# Tuning a minibinder against a 2Fe-2S ferredoxin-type domain

The target is a 2Fe-2S ferredoxin-type domain-containing protein from the Bacteroidota/Chlorobiota group.

Target sequence: MSRLVKVKLYGENYTIEVESDESILQAAFRAGLDPPFSCQVGVCGSCMAKLESGQVVMDERDALTDEEIDNGFILTCQSHPITDDCYVNYDF

Starting binder: SLLERIVRRHKRMFARIYGVEDDSFVEWYMRMLAERQLRVLRRKFRLSERELERIVNEVMRENMKHLFKFYLAHKREEAAQQ

Structure prediction before any mutation:
């Protein structure tokens, strides 16, 4: 099963298909987008984006503060959409 | 401070590579990214300041091209608002 997710990246808007077994970041790469990421020593703090609508589940959120989570920030390398109206904004 | 050293280094590098100096968006982005990386690394690991600096410098370098793309998009949006 997959969901469509809207993505804003470098001033452009896209719609990507995110499979149930992949993260939003993985799906963005598979769709040919070049979002930021860096995974030094297993810490993934560069893949951050703001979730403007919809809901995701995150496998791990340790790189985000509670305040960042409250403000709608997600780690796209750890995030899986669970609603059909997700809009992910890398240009936050 | 370590943060200021990292930010200053990468502001100079960004200016050399892309010709952009004294831009508030660029500085904000660099500071936001470096602060986040330092916070997470200090919380999760026992690293010397030398190791922290090395790792965060690498993250900043890896993200230099992405920052430039964000910068260009930011400037295009500013121009469209005039």
């Amino acid at each position: 099963m997959s969901r469509l997710v809207k993505v804003k990246l470098y001033g452009e808007n896209y719609t990507i298909e995110v499979e149930s077994d992949e993260s939003i970041l993985q799906a963005a790469f598979r769709a040919g987008l070049d979002p930021p990421f860096s995974c030094q020593v297993g810490v993934c703090g560069s893949c951050m984006a703001k979730l403007e609508s919809g809901q995701v589940v995150m496998d791990e959120r340790d790189a985000l503060t509670d305040e960042e989570i409250d403000n709608g920030f997600i780690l796209t390398c750890q995030s899986h959409p669970i609603t059909d109206d997700c809009y992910v904004n890398y240009d936050f | 401070s370590l943060l200021e050293r990292i930010v200053r280094r990468h502001k100079r590098m960004f200016a050399r590579i892309y010709g952009v100096e004294d831009d508030s968006f660029v500085e904000w982005y660099m500071r936001m990214l470096a602060e986040r990386q330092l916070r997470v690394l200090r919380r999760k690991f026992r690293l010397s300041e030398r190791e922290l600096e090395r790792i965060v410098n690498e993250v900043m370098r890896e993200n230099m091209k992405h920052l430039f793309k964000f910068y260009l998009a930011h400037k295009r949006e500013e121009a469209a608002q005039q």

All structures and binding outcomes here come from computation, not from measurement.

## Round 1

The mutations are p.Val40Thr in binder helix 2 and p.Phe70Met in helix 3. Val40 touches target Val43 and Ala63, while Phe70 rests against target Leu9, Tyr10, Pro36, Tyr90 and Asp91.

The pair underperforms in silico, so the starting design remains the parent sequence. Thr40 keeps only Val43, and Met70 only Tyr10 and Pro36. Both give up nonpolar contact, and either could be responsible.

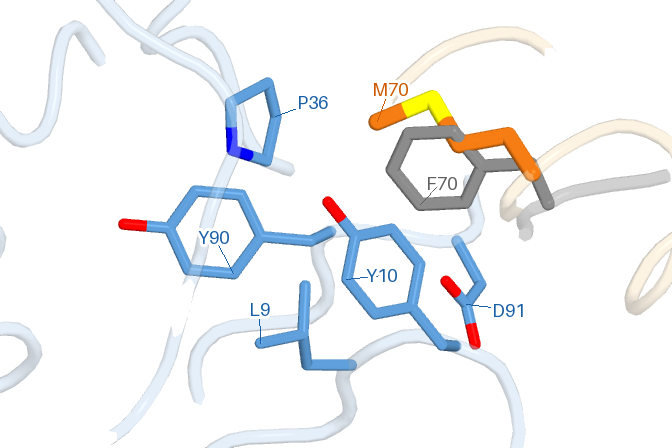
p.Phe70Met beside target Leu9, Tyr10, Pro36 and Tyr90, with the old side chain gray, the new one orange and target residues blue. Here and below, any dashes link polar atoms that lie close in one sampled model; the text follows the consensus of the predictions, so the two can differ.

## Round 2

Next come p.Tyr29Arg in helix 2 and p.Val59Glu in helix 3. Tyr29 has no consistent partner, and Val59 touches target Ser38.

This variant is superior by the score and becomes the parent sequence. Arg29 lies against Phe92, the last residue of the target chain shown, and hydrogen-bonds to its backbone. Glu59 bonds to target Ser46. Both additions plausibly help by satisfying exposed polar groups.

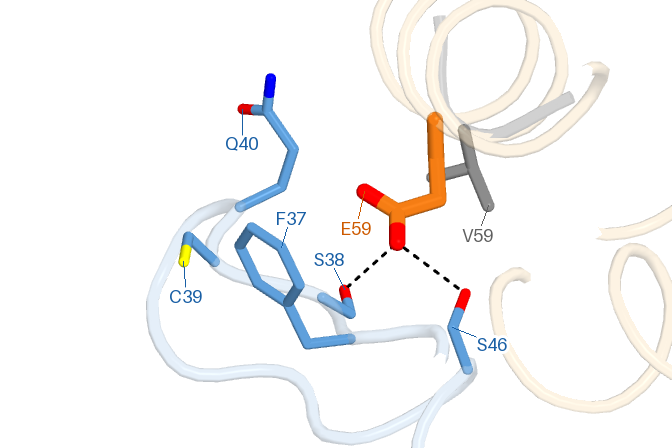
p.Val59Glu near target Ser38, Gln40 and Ser46.

## Round 3

Here p.Arg39Lys and p.Arg43Tyr alter helix 2. Arg39 forms a salt bridge with target Glu68 and bonds to the Ala63 backbone; Arg43 bonds to the target's Asp62 backbone.

The change is predicted to weaken binding and is dropped. Lys39 finds the target's Leu64 backbone but loses the salt bridge, and Tyr43 only grazes Asp62. Arginine's reach and multiple hydrogen-bond donors may suit this acidic loop better.

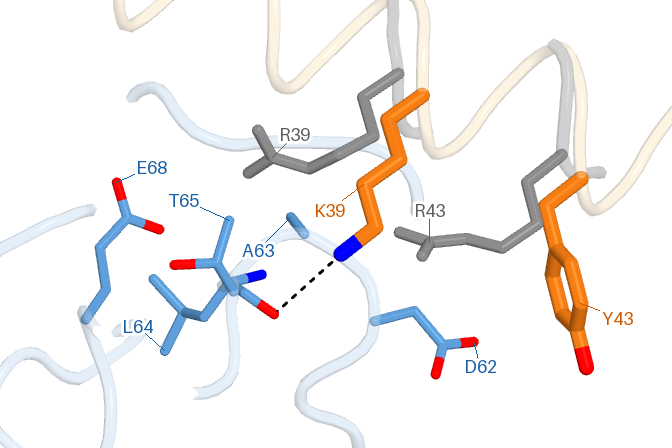
p.Arg39Lys and p.Arg43Tyr beside target Asp62, Ala63, Leu64 and Glu68.

## Round 4

With p.Leu33Ile and p.Arg39Met, helix 2 changes again. Leu33 covers target Gly45 and Ser46, and Arg39 holds Ala63 and Glu68 as before.

The result is inferior by the score, leaving the parent sequence unchanged. Ile33 just brushes Ser46, while Met39 touches target Ala63 and Thr65 without polar bonds. Binder Phe45 also leaves target Val41. The missing charge or isoleucine's branched shape could explain the decline.

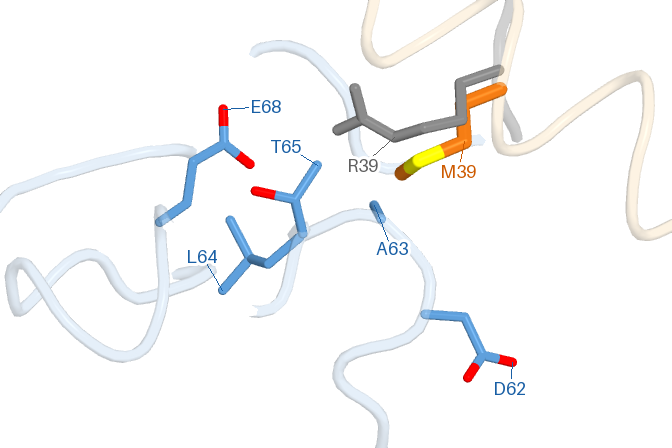
p.Arg39Met near target Ala63, Thr65 and Glu68.

## Round 5

This round combines p.Val40His with p.Asn63Tyr in helix 3. Val40 contacts target Val43 and Ala63, and binder Asn63 hydrogen-bonds to target Ser46.

Together they outperform the parent sequence in silico and are kept. His40 bonds to the target's Gly42 backbone and touches Asp62 and Ala63, while Tyr63 settles against target Pro36. Aromatic rings often pair well with proline, and histidine adds a polar bond, so either may contribute.

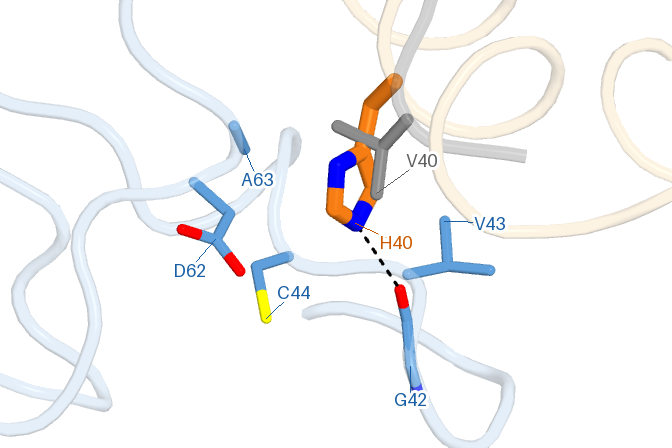
p.Val40His among target Gly42, Val43, Asp62 and Ala63.

## Round 6

The pair is p.Met32His in helix 2 and p.His66Leu in helix 3. Met32 nestles against target Met48, Phe73 and Phe92. His66 bonds to target Tyr10 and the Asp34 backbone, and touches Asp34 and Pro36.

Predicted binding weakens sharply, and both are discarded. No reliable complex emerges, so new contacts are unknown. Likely costs are a polar ring in a greasy patch and the loss of His66's hydrogen bonds.

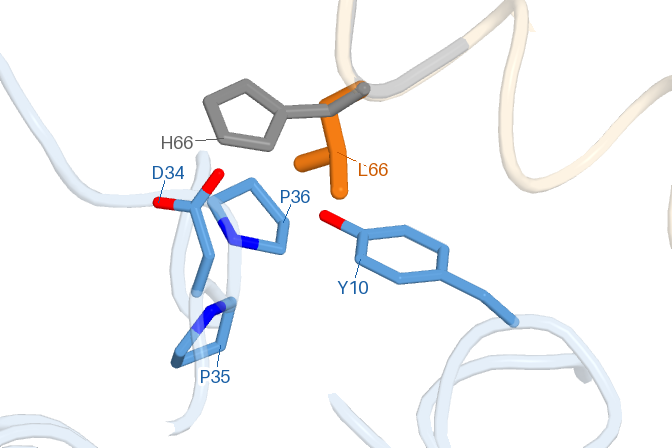
p.His66Leu, overlaid on the parent sequence's pose, near target Tyr10, Asp34 and Pro36.

## Round 7

Helix 2 receives p.Phe25Tyr, p.Arg36Asn and p.Gln37Met. Phe25 has no lasting contact. Arg36 and Gln37 both bond to the target's Gly45 backbone, and Arg36 also touches target Met48.

The trio is predicted to strengthen binding and is carried forward. Tyr25 bonds to the target's Phe92 backbone, Asn36 retains Met48, and Met37 meets target Val43. Binder Leu41 also reaches Val43 and Glu59 bonds to target Gln40, though His66 loses Asp34 and Phe70 loses Leu9. The added hydroxyl and nonpolar cover probably outweigh the losses, but no mutation is tested alone.

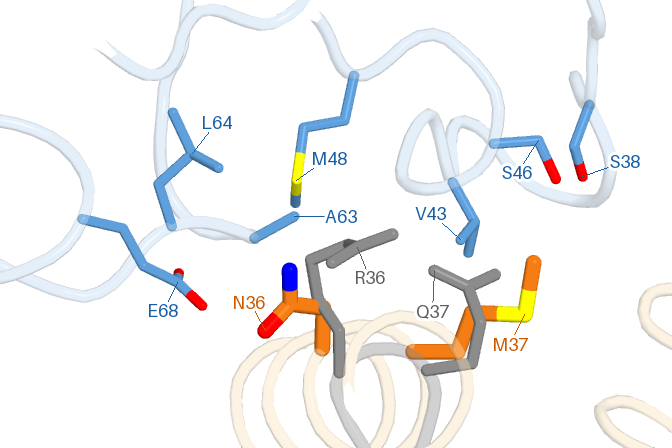
p.Arg36Asn and p.Gln37Met near target Val43, Ser46 and Met48.

## Round 8

Now p.Arg29Phe accompanies p.Leu33Tyr. Arg29 bonds to the backbones of target Tyr90 and Phe92 and lies along Phe92, while Leu33 touches target Gly45.

The variant is far inferior by the score and is set aside. Phe29 still touches Phe92 but cannot make those bonds, and Tyr33 shifts to target Ser46. Binder Tyr25 and Glu59 lose their bonds to Phe92 and Gln40. New contacts elsewhere apparently fail to compensate.

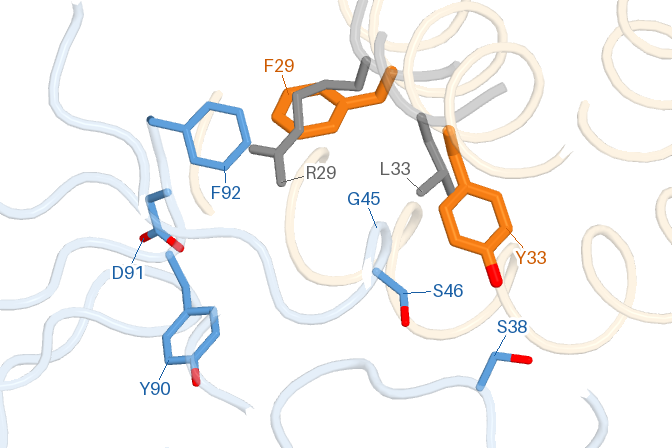
p.Arg29Phe and p.Leu33Tyr beside target Gly45, Ser46, Tyr90 and Phe92.

## Round 9

The mutations are p.Arg29Val, p.Lys69Gly and p.Phe70His. Arg29 holds the target's chain end. In helix 3, Lys69 pairs with target Asp34 and touches Tyr10, while Phe70 contacts target Tyr10, Pro36, Tyr90 and Asp91.

This set underperforms badly in silico and is not kept. Its placement is too uncertain to assign contacts. Several anchors change together, and glycine may also destabilize the helix.

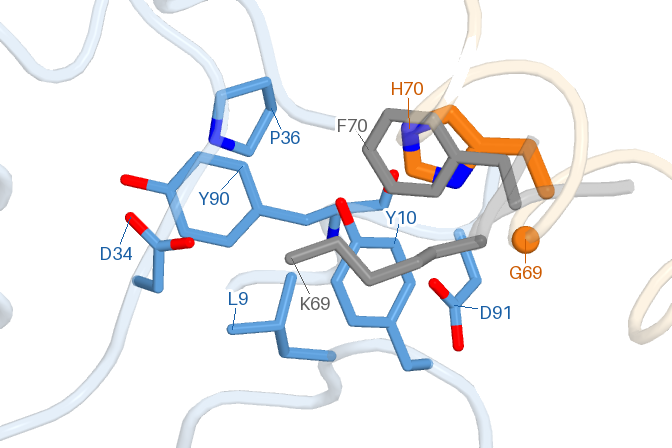
p.Phe70His and p.Lys69Gly near target Tyr10, Asp34, Pro36 and Tyr90.

## Round 10

Helix 3 takes p.His66Arg, p.Phe70Glu and p.Glu77Gln. His66 bonds to target Tyr10 and touches Pro36, Phe70 covers both, and Glu77 forms a salt bridge with target Lys8.

By the score, the variant is greatly inferior, so the parent sequence stands. No dependable pose is found. Glutamate in a largely nonpolar site beside target Asp91 is one suspect, although the other mutations may matter too.

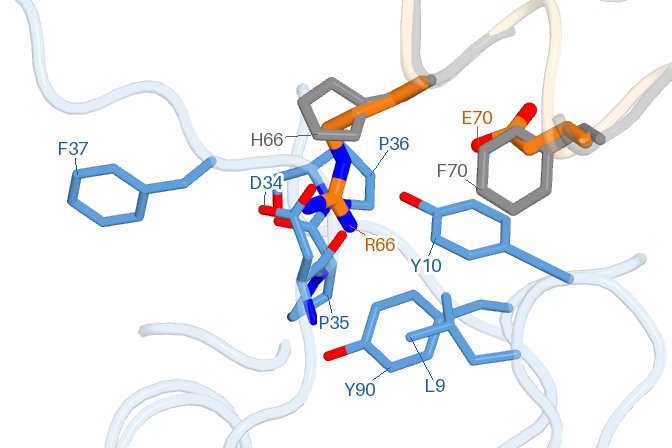
p.His66Arg and p.Phe70Glu, overlaid on the parent sequence's pose, near target Tyr10, Pro36 and Tyr90.

## Round 11

This time the mutations are p.Arg29Glu and p.Arg39His. Arg29 bonds to the target's Tyr90 and Phe92 backbones; Arg39 engages target Ala63, Thr65 and Glu68.

They are predicted to weaken binding greatly and are dropped. The model cannot place the binder with confidence. Glutamate cannot donate bonds to backbone oxygens, and the shorter, mostly neutral histidine is probably a poor partner for Glu68.

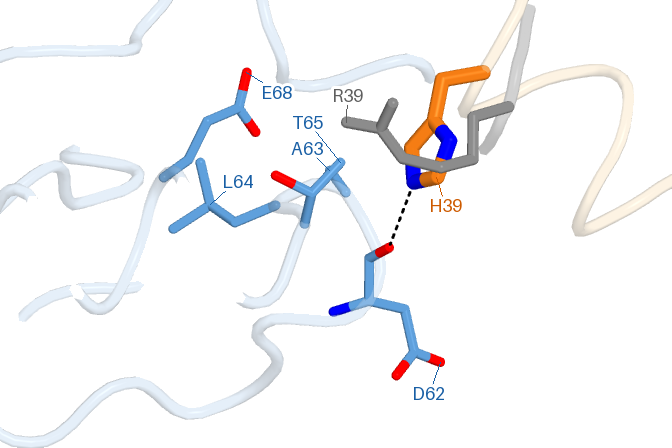
p.Arg39His beside target Ala63, Thr65 and Glu68.

## Round 12

Here p.Phe70His is paired with p.Ala73Glu in helix 3. Phe70 sits among target Tyr10, Pro36, Tyr90 and Asp91, and Ala73 touches Tyr10.

The pair falls far below the parent sequence in silico and is discarded. His70 bonds to Asp91 and the Tyr90 backbone but loses Pro36. Glu73 forms a salt bridge with target Lys8, yet approaches the like-charged Asp91, and binder Arg29 loses its Tyr90 bond. Repulsion and the cost of burying polar groups may outweigh the new bonds.

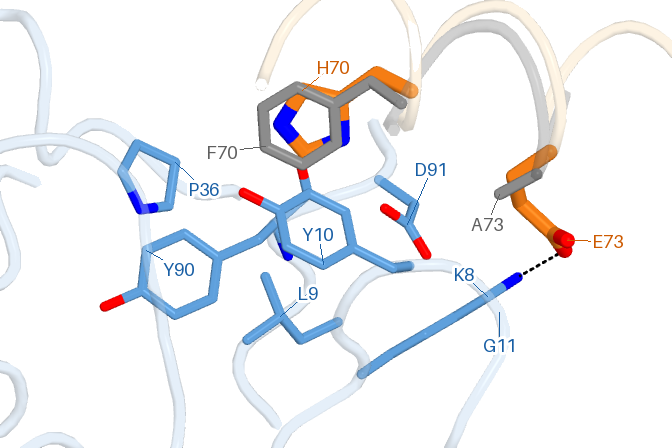
p.Phe70His and p.Ala73Glu among target Lys8, Tyr10, Pro36 and Asp91.

## Round 13

Next are p.Tyr25Leu, p.Trp28Leu and p.Arg29Lys in helix 2. All the old residues meet target Phe92: Tyr25 by a hydrogen bond, Trp28 by packing and Arg29 by both.

Binding is predicted to be much weaker, and the parent sequence stays. Neither leucine holds a contact. Lys29 still touches Phe92 but bonds only to target Tyr90, and binder Phe70 loses target Tyr10 and Pro36. Loosening the grip on Phe92 seems to disturb helix 3 too.

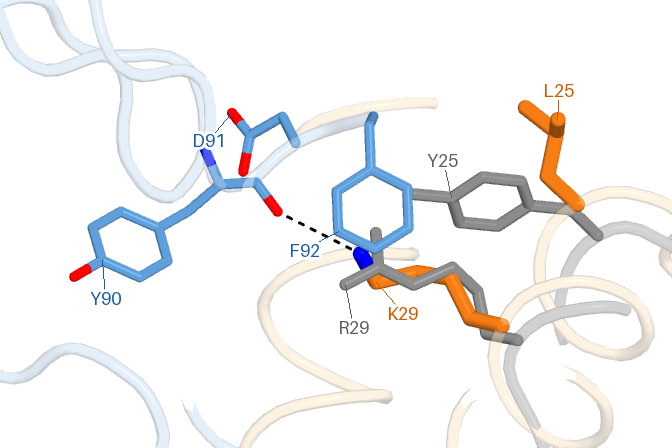
p.Arg29Lys and p.Tyr25Leu near target Tyr90, Asp91 and Phe92.

## Round 14

This round tries p.His40Arg with p.Arg76Leu in helix 3. His40 now touches target Val43 and Ala63, while Arg76 only skims target Tyr10.

The score is essentially unchanged, so neither is adopted. Arg40 keeps those contacts, bonds to the target's Cys44 backbone and pairs with target Glu60. However, binder Lys44 loses its own Glu60 salt bridge, so the changes may cancel. Leu76 has no regular partner.

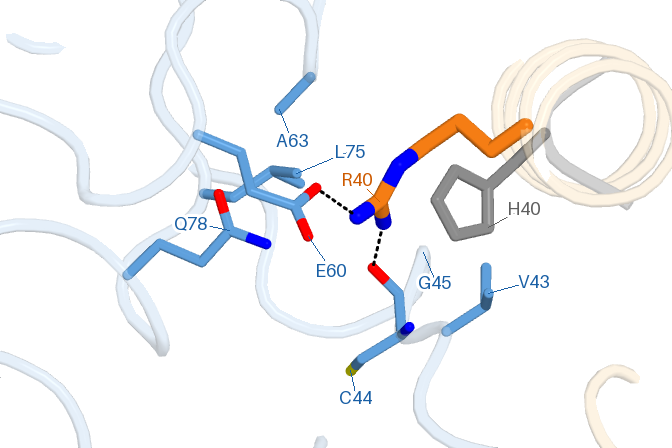
p.His40Arg near target Val43, Cys44, Glu60 and Ala63.

## Round 15

The mutations are p.His40Phe and p.Glu77Asp. His40 lies against target Val43 and Ala63, and Glu77 pairs with target Lys8.

The variant performs comparably in silico, and the parent sequence is retained. Phe40 extends its contact to target Gly42, Cys44 and Asp62, while binder Leu41 loses Val43. Asp77 preserves the salt bridge. Both positions appear to tolerate some variation.

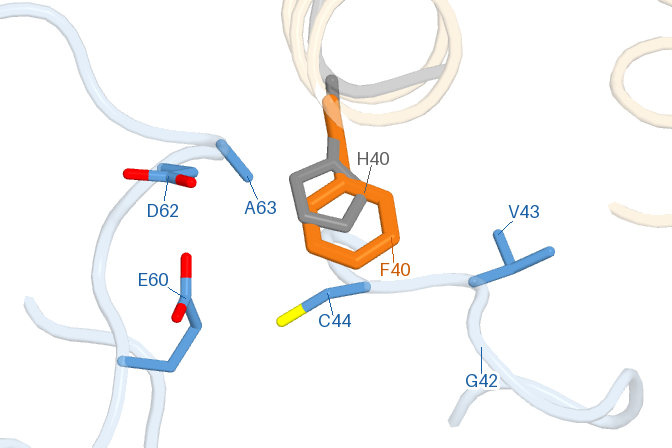
p.His40Phe among target Gly42, Val43, Cys44 and Ala63.

## Round 16

Here p.Met32Asn joins p.His66Ser. Met32 contacts target Met48, Phe73 and Phe92, and His66 engages target Tyr10 and Pro36.

The pair is far inferior by the score and is not kept. No trustworthy pose results. Short polar side chains probably leave both surfaces poorly covered, though these positions only ever change together, so their effects cannot be separated.

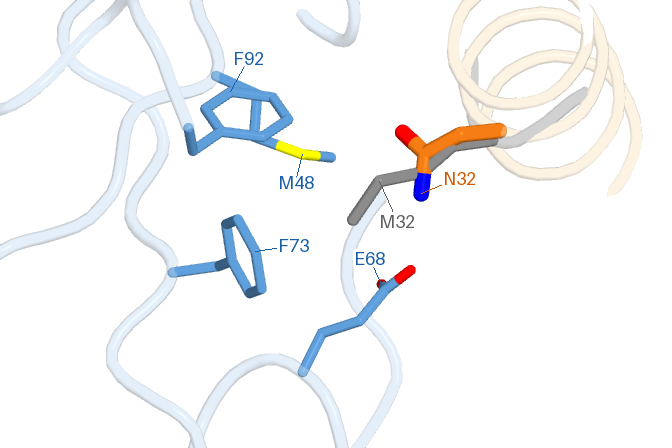
p.Met32Asn, overlaid on the parent sequence's pose, near target Met48, Phe73 and Phe92.

## What the predictions favor

The best design comes from round 7 and carries p.Phe25Tyr, p.Tyr29Arg, p.Arg36Asn, p.Gln37Met, p.Val40His, p.Val59Glu and p.Asn63Tyr. It is far superior to the start by the score, with a confidently predicted interface.

Final binder: SLLERIVRRHKRMFARIYGVEDDSYVEWRMRMLAENMLRHLRRKFRLSERELERIVNEEMREYMKHLFKFYLAHKREEAAQQ

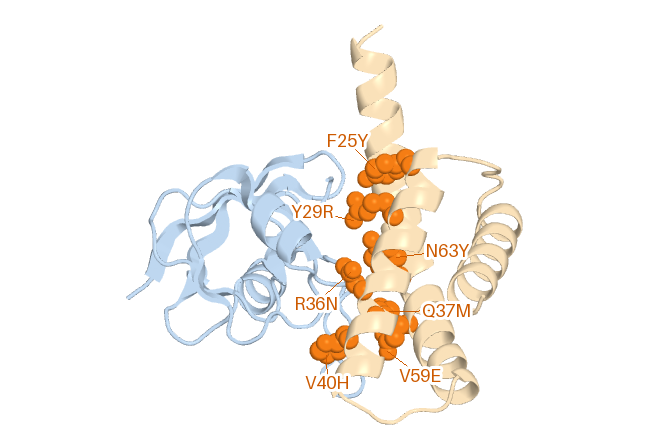
The final complex, with the target pale blue, the binder pale orange and side chains that differ from the start as orange spheres.

Since mutations always come in groups, individual preferences are inferences. Around target Phe92, the predictions favor binder Tyr25 and Arg29 as hydrogen-bond donors, with Trp28 and Met32 supplying nonpolar bulk. Around target Tyr10 and Pro36, they favor rings at binder positions 63, 66 and 70, with histidine's hydrogen bond at 66, phenylalanine at 70 and a small Ala73 nearby.

Between these patches, binder Leu33 covers target Gly45, and Met37 and Leu41 cover target Val43. Binder position 40 accepts histidine, phenylalanine or arginine, while Glu59 bonds to target Ser38 and Gln40. Complementary charges complete the interface: binder Arg39, Lys44 and Lys69 face target Glu68, Glu60/Asp62 and Asp34 respectively, and an acid at binder 77 faces target Lys8.

The predictions disfavor replacing binder Arg29 or Arg39, making positions 32 or 70 polar, and placing acids at 70 or 73 beside target Asp91.